# Editing a minibinder against a Dictyobacter fibronectin type-III domain protein

An isoleucine on a target β-strand marks this site, offering a binder both a backbone to pair with and a nonpolar side chain to lean against. The target is a fibronectin type-III domain-containing protein from Dictyobacter, possibly a single domain of it.

Target sequence: MVTSSHNEPGAGHNATLAGLRAKIYTTPTVHHNGVEGWTTYWQLSWEPIPAASRYLVYYATAEGVSATPHPTSEPQWRLSIATGIGSCETDRIEQEDYLLAAQLQVIIAAQFADGSLGTPSAPIAVGMILT

Starting minibinder, 71 residues: QRRKLSKEEMKDILREFIEENRAQMEAVYKEAKSPLSYEEYINRVIDRAVDPQYERIPIFTLPYLIFLARQ

All structures and binding outcomes here are computed predictions, not measurements.

That isoleucine is target Ile81, and it meets binder Leu62. Binder Phe60, on a short strand, pairs with target Thr83, while the binder's first helix runs past target His31, Ser80 and Tyr59. In each round, a script edits the reference, meaning the best binder so far.

Round 1. Following Leu62 to Glu and Phe67 to Met, predicted binding is reduced. Both lie in the third helix, where Leu62 touches target Ile81 and Phe67 has no consistent partner. The variant cannot be placed reliably. A charge at a nonpolar contact is a plausible cause, though the edits are not separated. Neither is kept.

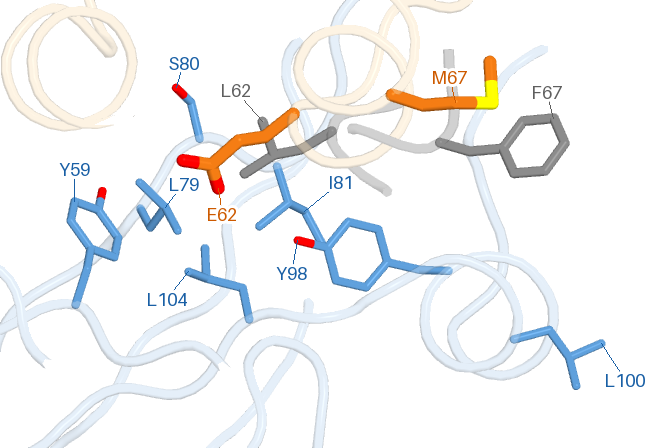
Leu62 to Glu and Phe67 to Met near target Leu79, Ile81 and Leu100, with old side chains gray, new ones orange and target residues blue. Each close-up shows one of several predicted models, with close polar atoms joined by dashes; only those that persist from model to model count as bonds in the text.

Round 2. Glu9 to Gly with Arg70 to Lys leaves the modelled hold about as it was. Binder position 9 hydrogen-bonds to target Asn33 through its backbone, which glycine also supplies. Lys70, like the arginine, only grazes target Gln103. The reference stands.

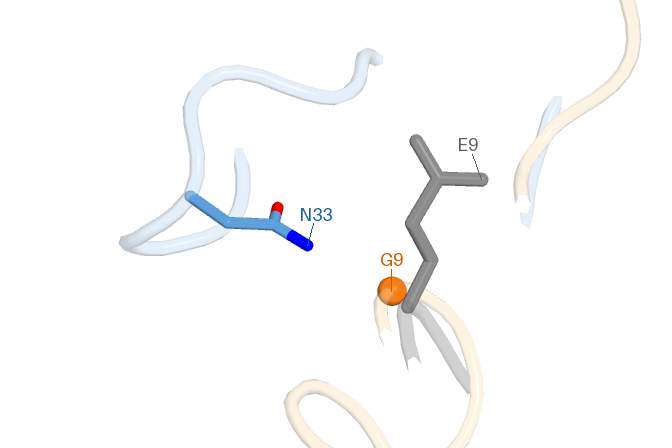
Glu9 to Gly beside target Asn33.

Round 3. The takeaway for Glu31 to Gln: predicted binding holds steady. This first-helix residue stays against target Glu63 and adds a hydrogen bond to target Thr61. A neutral amide should suit an acidic neighbour, but no clear benefit appears, and the edit is dropped.

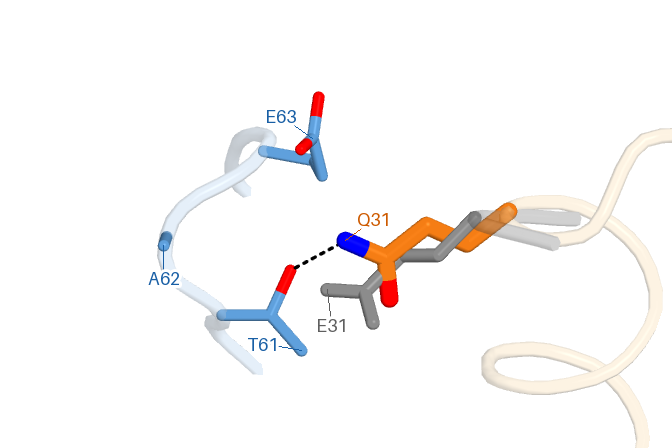
Glu31 to Gln with target Thr61 and Glu63.

Round 4. Following Pro63 to Ser, predicted binding is enhanced. Early in the third helix, proline rests on target Tyr98 and Ala101. Serine touches target Leu100 and Ala101 and hydrogen-bonds to the backbone of target Asp97. Unlike proline, it can donate hydrogen bonds, which may explain the gain. Ser63 enters the reference.

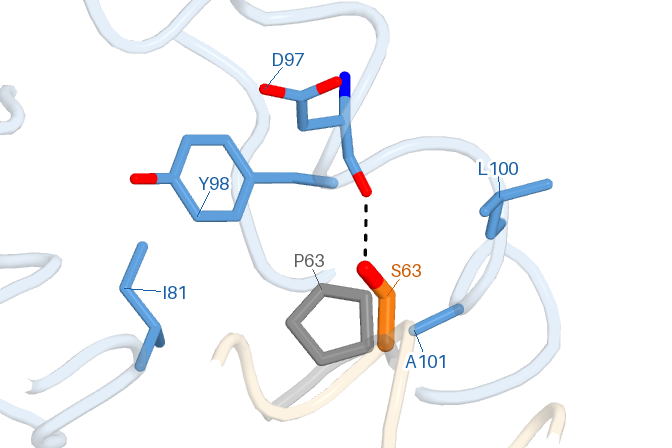
Pro63 to Ser among target Asp97, Tyr98, Leu100 and Ala101.

Round 5. Tyr64 to Glu leaves the computed hold essentially unchanged. Neither residue settles against the target. Elsewhere, some packing appears and some hydrogen bonds disappear, including that from binder Ser63 to target Asp97, so that bond seems dispensable here. Tyr64 stays.

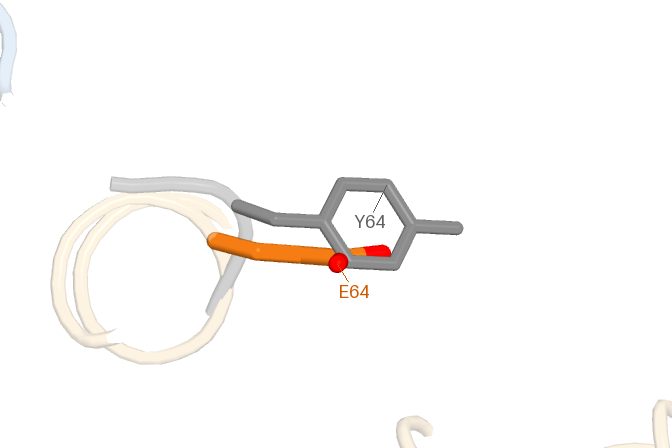
Tyr64 to Glu, with no target residue near enough to draw.

Round 6. The takeaway for Pro58 to Val with Thr61 to Ser: predicted binding deteriorates. In the loop before the binder's strand, Val58 trades proline's packing against target Ile85 for a backbone hydrogen bond. On the strand, Thr61 rests on target Ala82, which the smaller serine merely brushes. Either edit could be responsible, and both are dropped.

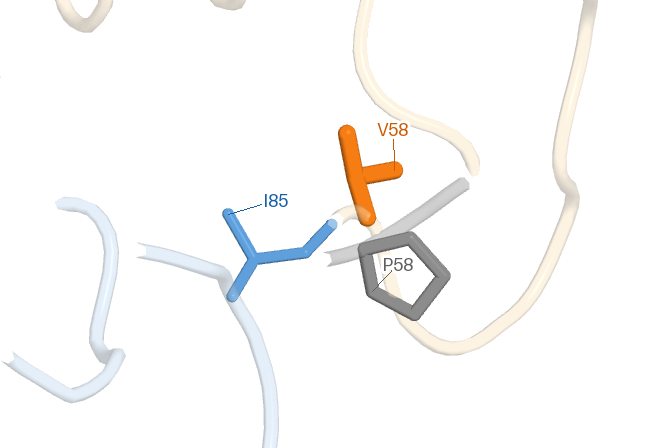
Pro58 to Val beside target Ile85.

Round 7. Following Glu31 to Tyr, Leu62 to Thr and Ile66 to Tyr, predicted binding is sharply reduced. No dependable bound arrangement emerges. Of the original residues, only Leu62 has a firm partner, target Ile81. A shorter, more polar threonine may serve it poorly, though either bulky tyrosine could also interfere. None is kept.

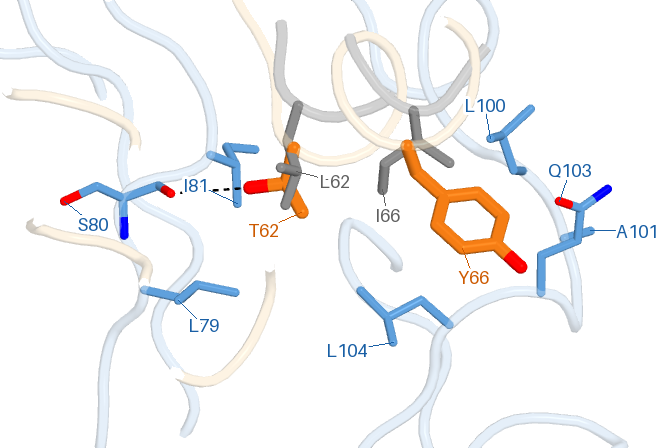
Leu62 to Thr and Ile66 to Tyr near target Ile81, Ala101 and Leu104.

Round 8. Pro58 to Val alone leaves the modelled hold looser than the reference's. Both residues lie against target Ile85, so the contacts do not explain the loss. Proline's rigidity may help this version of the loop, and it stays.

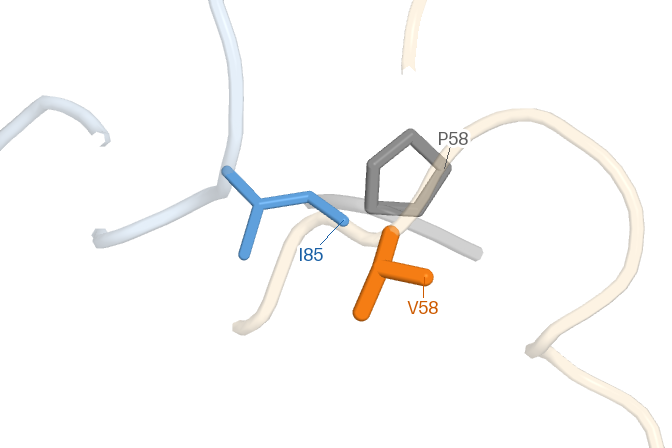
Pro58 to Val with target Ile85.

Round 9. The takeaway for Ile57 to Lys: predicted binding improves. Neither loop residue makes lasting contact with the target. Elsewhere, binder Thr61 and Leu62 pick up target Tyr98 and Leu100, respectively, while some other contacts lapse. Lysine may suit an exposed position, but the cause is unclear. Lys57 is carried forward.

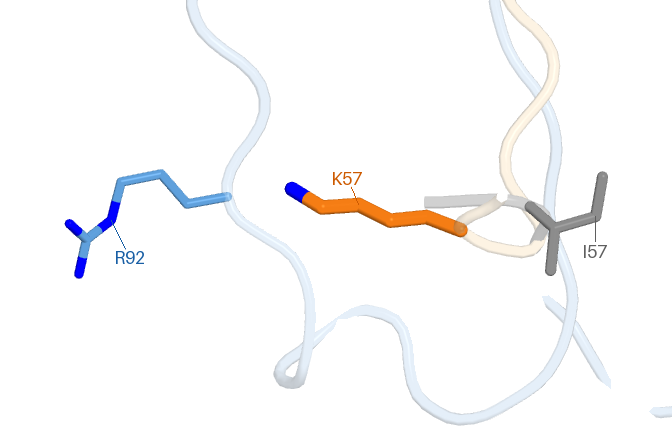
Ile57 to Lys near target Arg92.

Round 10. Following Glu9 to Pro, Leu62 to Ala and Arg70 to Phe, predicted binding is greatly reduced. Ala62 keeps the backbone bond to target Ile81 but loses leucine's packing against it and target Leu100. Pro9 still bonds to target Asn33, yet nearby binder Leu5 leaves target Val35 and Ile85. Phe70 finds no regular partner. Lost nonpolar packing probably matters, but no single edit can be blamed. The reference stands.

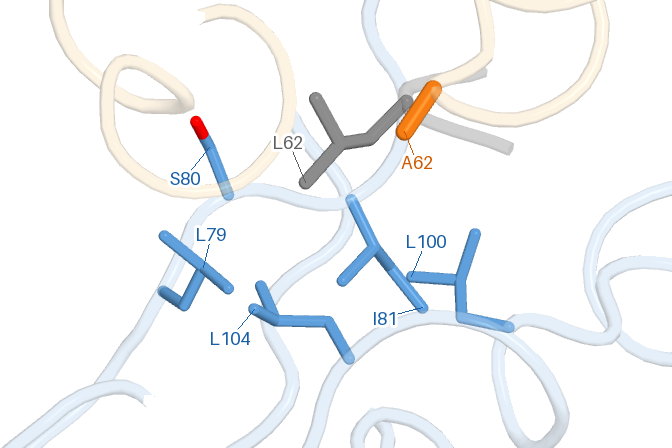
Leu62 to Ala among target Leu79, Ile81 and Leu100.

Round 11. Ile13 to Phe leaves the computed hold much looser. In the first helix, isoleucine fits against target His31 and Val35. The ring leaves Val35 for target Thr83, Gly84 and Ile85, and binder Glu9 loses its bond to target Asn33. The extra bulk may displace this end of the helix. Ile13 stays.

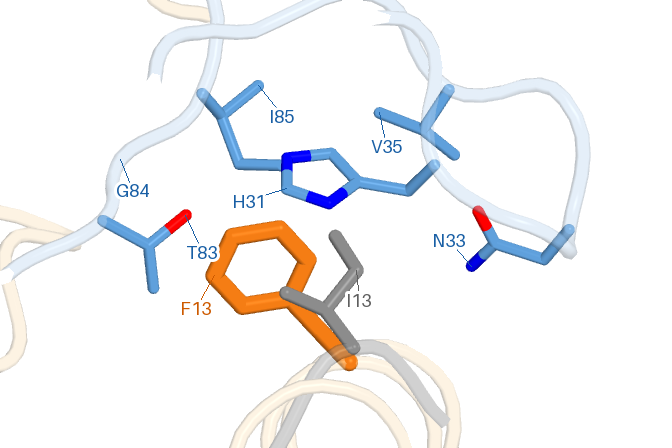
Ile13 to Phe among target His31, Val35, Thr83 and Ile85.

Round 12. The takeaway for Ile13 to Glu: predicted binding deteriorates severely. The variant has no trustworthy placement, so its contacts are unknown. A carboxylate is probably costly to bury against target Val35. Together with round 11, this suggests that both shape and nonpolar character matter. The edit is dropped.

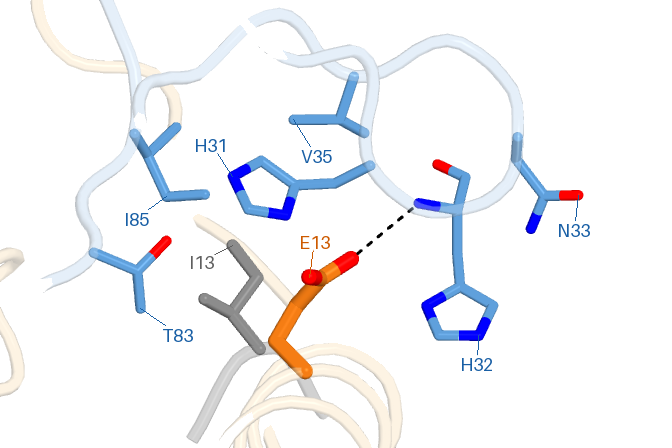
Ile13 to Glu near target His31, Val35 and Ile85.

Round 13. Following Ala27 to Phe and Glu31 to Gln, predicted binding is enhanced. Alanine hardly reaches target Thr61 from the first helix, whereas phenylalanine spreads across target Tyr59, Ala60, Thr61, Val65, Ser66 and Leu104. Gln31 removes a negative charge near target Glu63 and hydrogen-bonds to target Thr61. Gln31 alone is neutral in round 3, so the ring likely contributes more, although that comparison uses an earlier reference. Both edits are kept.

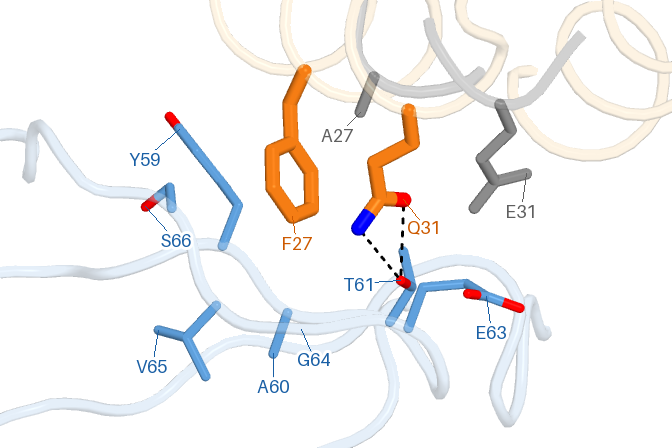
Ala27 to Phe and Glu31 to Gln with target Tyr59, Thr61, Glu63 and Val65.

Round 14. Ile59 to Val leaves the modelled hold about the same. This strand residue stays on target Trp38 and adds contact with target Asp91 and Ile93. Both side chains are β-branched and nonpolar, which may make them interchangeable. Ile59 stays.

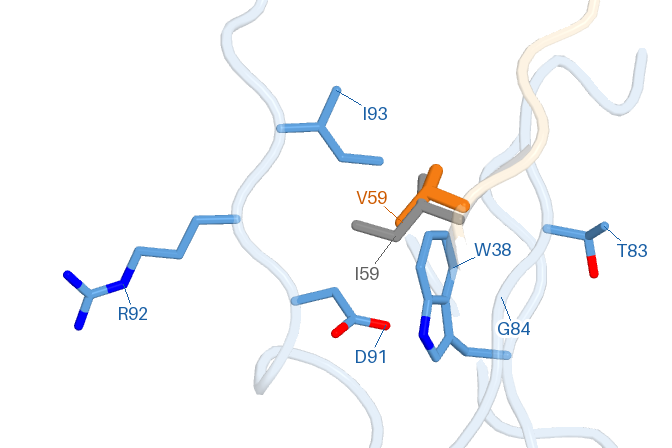
Ile59 to Val with target Trp38, Asp91 and Ile93.

Round 15. The takeaway for Ala23 to Pro, Gln24 to Glu and Pro58 to Val: predicted binding improves. In the first helix, position 23 shifts from target Tyr59 to target His70. Glu24 retains glutamine's packing against target Tyr59, Leu79 and Leu104 and adds a hydrogen bond to that tyrosine. Val58 both touches target Ile85 and pairs with its backbone. Since Val58 alone is unfavorable in round 8, the helix edits may outweigh it or change its setting. All three enter the reference.

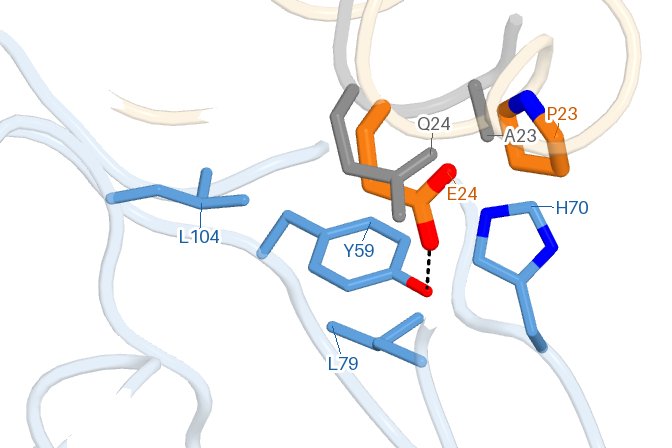
Gln24 to Glu and Ala23 to Pro with target Tyr59, His70, Leu79 and Leu104.

Round 16. Following Glu20 to Ala and Ile59 to Arg, predicted binding is essentially unaltered. Ala20 gives up a hydrogen bond to target Ser80. Arg59 loses target Ile93 but stays on target Trp38, perhaps because arginine can lie along an aromatic ring. Neither edit is kept.

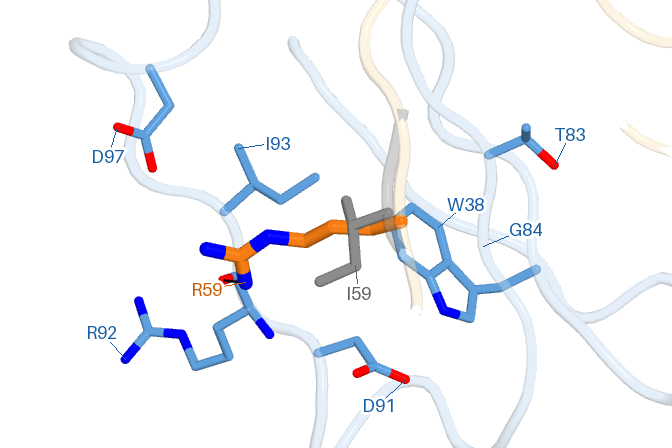
Ile59 to Arg near target Trp38, Asp91 and Ile93.

Round 17. Arg3 to Ile, Phe27 to Tyr and Tyr64 to Arg leave the computed hold far looser. Near the binder's N-terminus, Ile3 firms up a glancing contact with target Ile85. Tyr27 hydrogen-bonds to the backbone of target Gly64 but loses target Ala60, Val65 and Leu104, and Arg64 loses the packing that Tyr64 now makes with target Leu100. Accommodating the new hydroxyl may pull the ring out of place, but the edits are not tested separately. All are dropped.

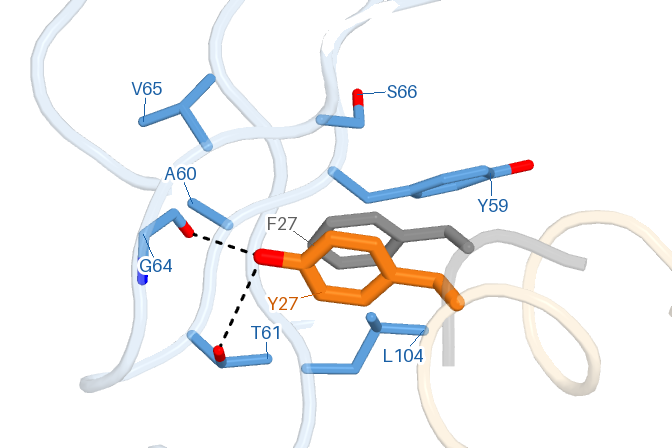
Phe27 to Tyr among target Tyr59, Gly64, Val65 and Leu104.

The best design overall comes from round 15 and is predicted to bind far better than the start, with a confidently modelled interface. It carries Pro23, Glu24, Phe27, Gln31, Lys57, Val58 and Ser63.

Final sequence: QRRKLSKEEMKDILREFIEENRPEMEFVYKQAKSPLSYEEYINRVIDRAVDPQYERKVIFTLSYLIFLARQ

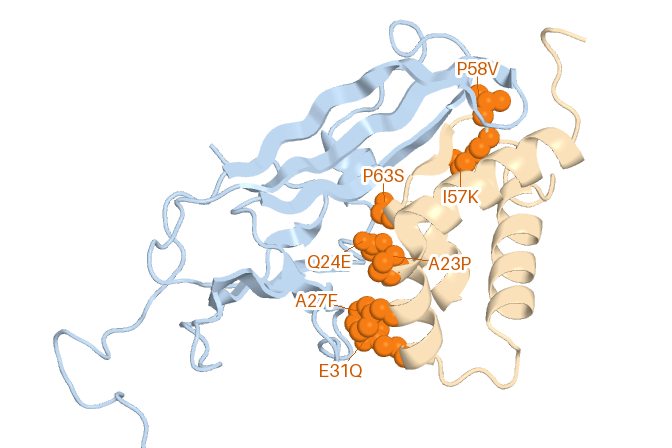
The final complex, with the target pale blue, the binder pale orange and side chains that differ from the start as orange spheres.

The predictions favor a binder that pairs its backbone at positions 58, 60 and 62 with target Ile85, Thr83 and Ile81, supported by well-fitted nonpolar side chains. These include isoleucine at 13 against target His31 and Val35, leucine at 62 against target Ile81, and phenylalanine at 27 across the patch around target Tyr59. Binder Phe17 also covers the target strand, though it is never varied.

Around these contacts, the favored designs place hydrogen-bonding side chains: Glu24 toward target Tyr59, Gln31 toward target Thr61, and a small Ser63 toward the backbone of target Asp97. Binder positions 20 and 59 appear more tolerant. The predictions argue against an acidic or bulky aromatic residue at 13 and, less certainly because those edits come in groups, against a small or polar residue at 62 or a hydroxyl on the ring at 27.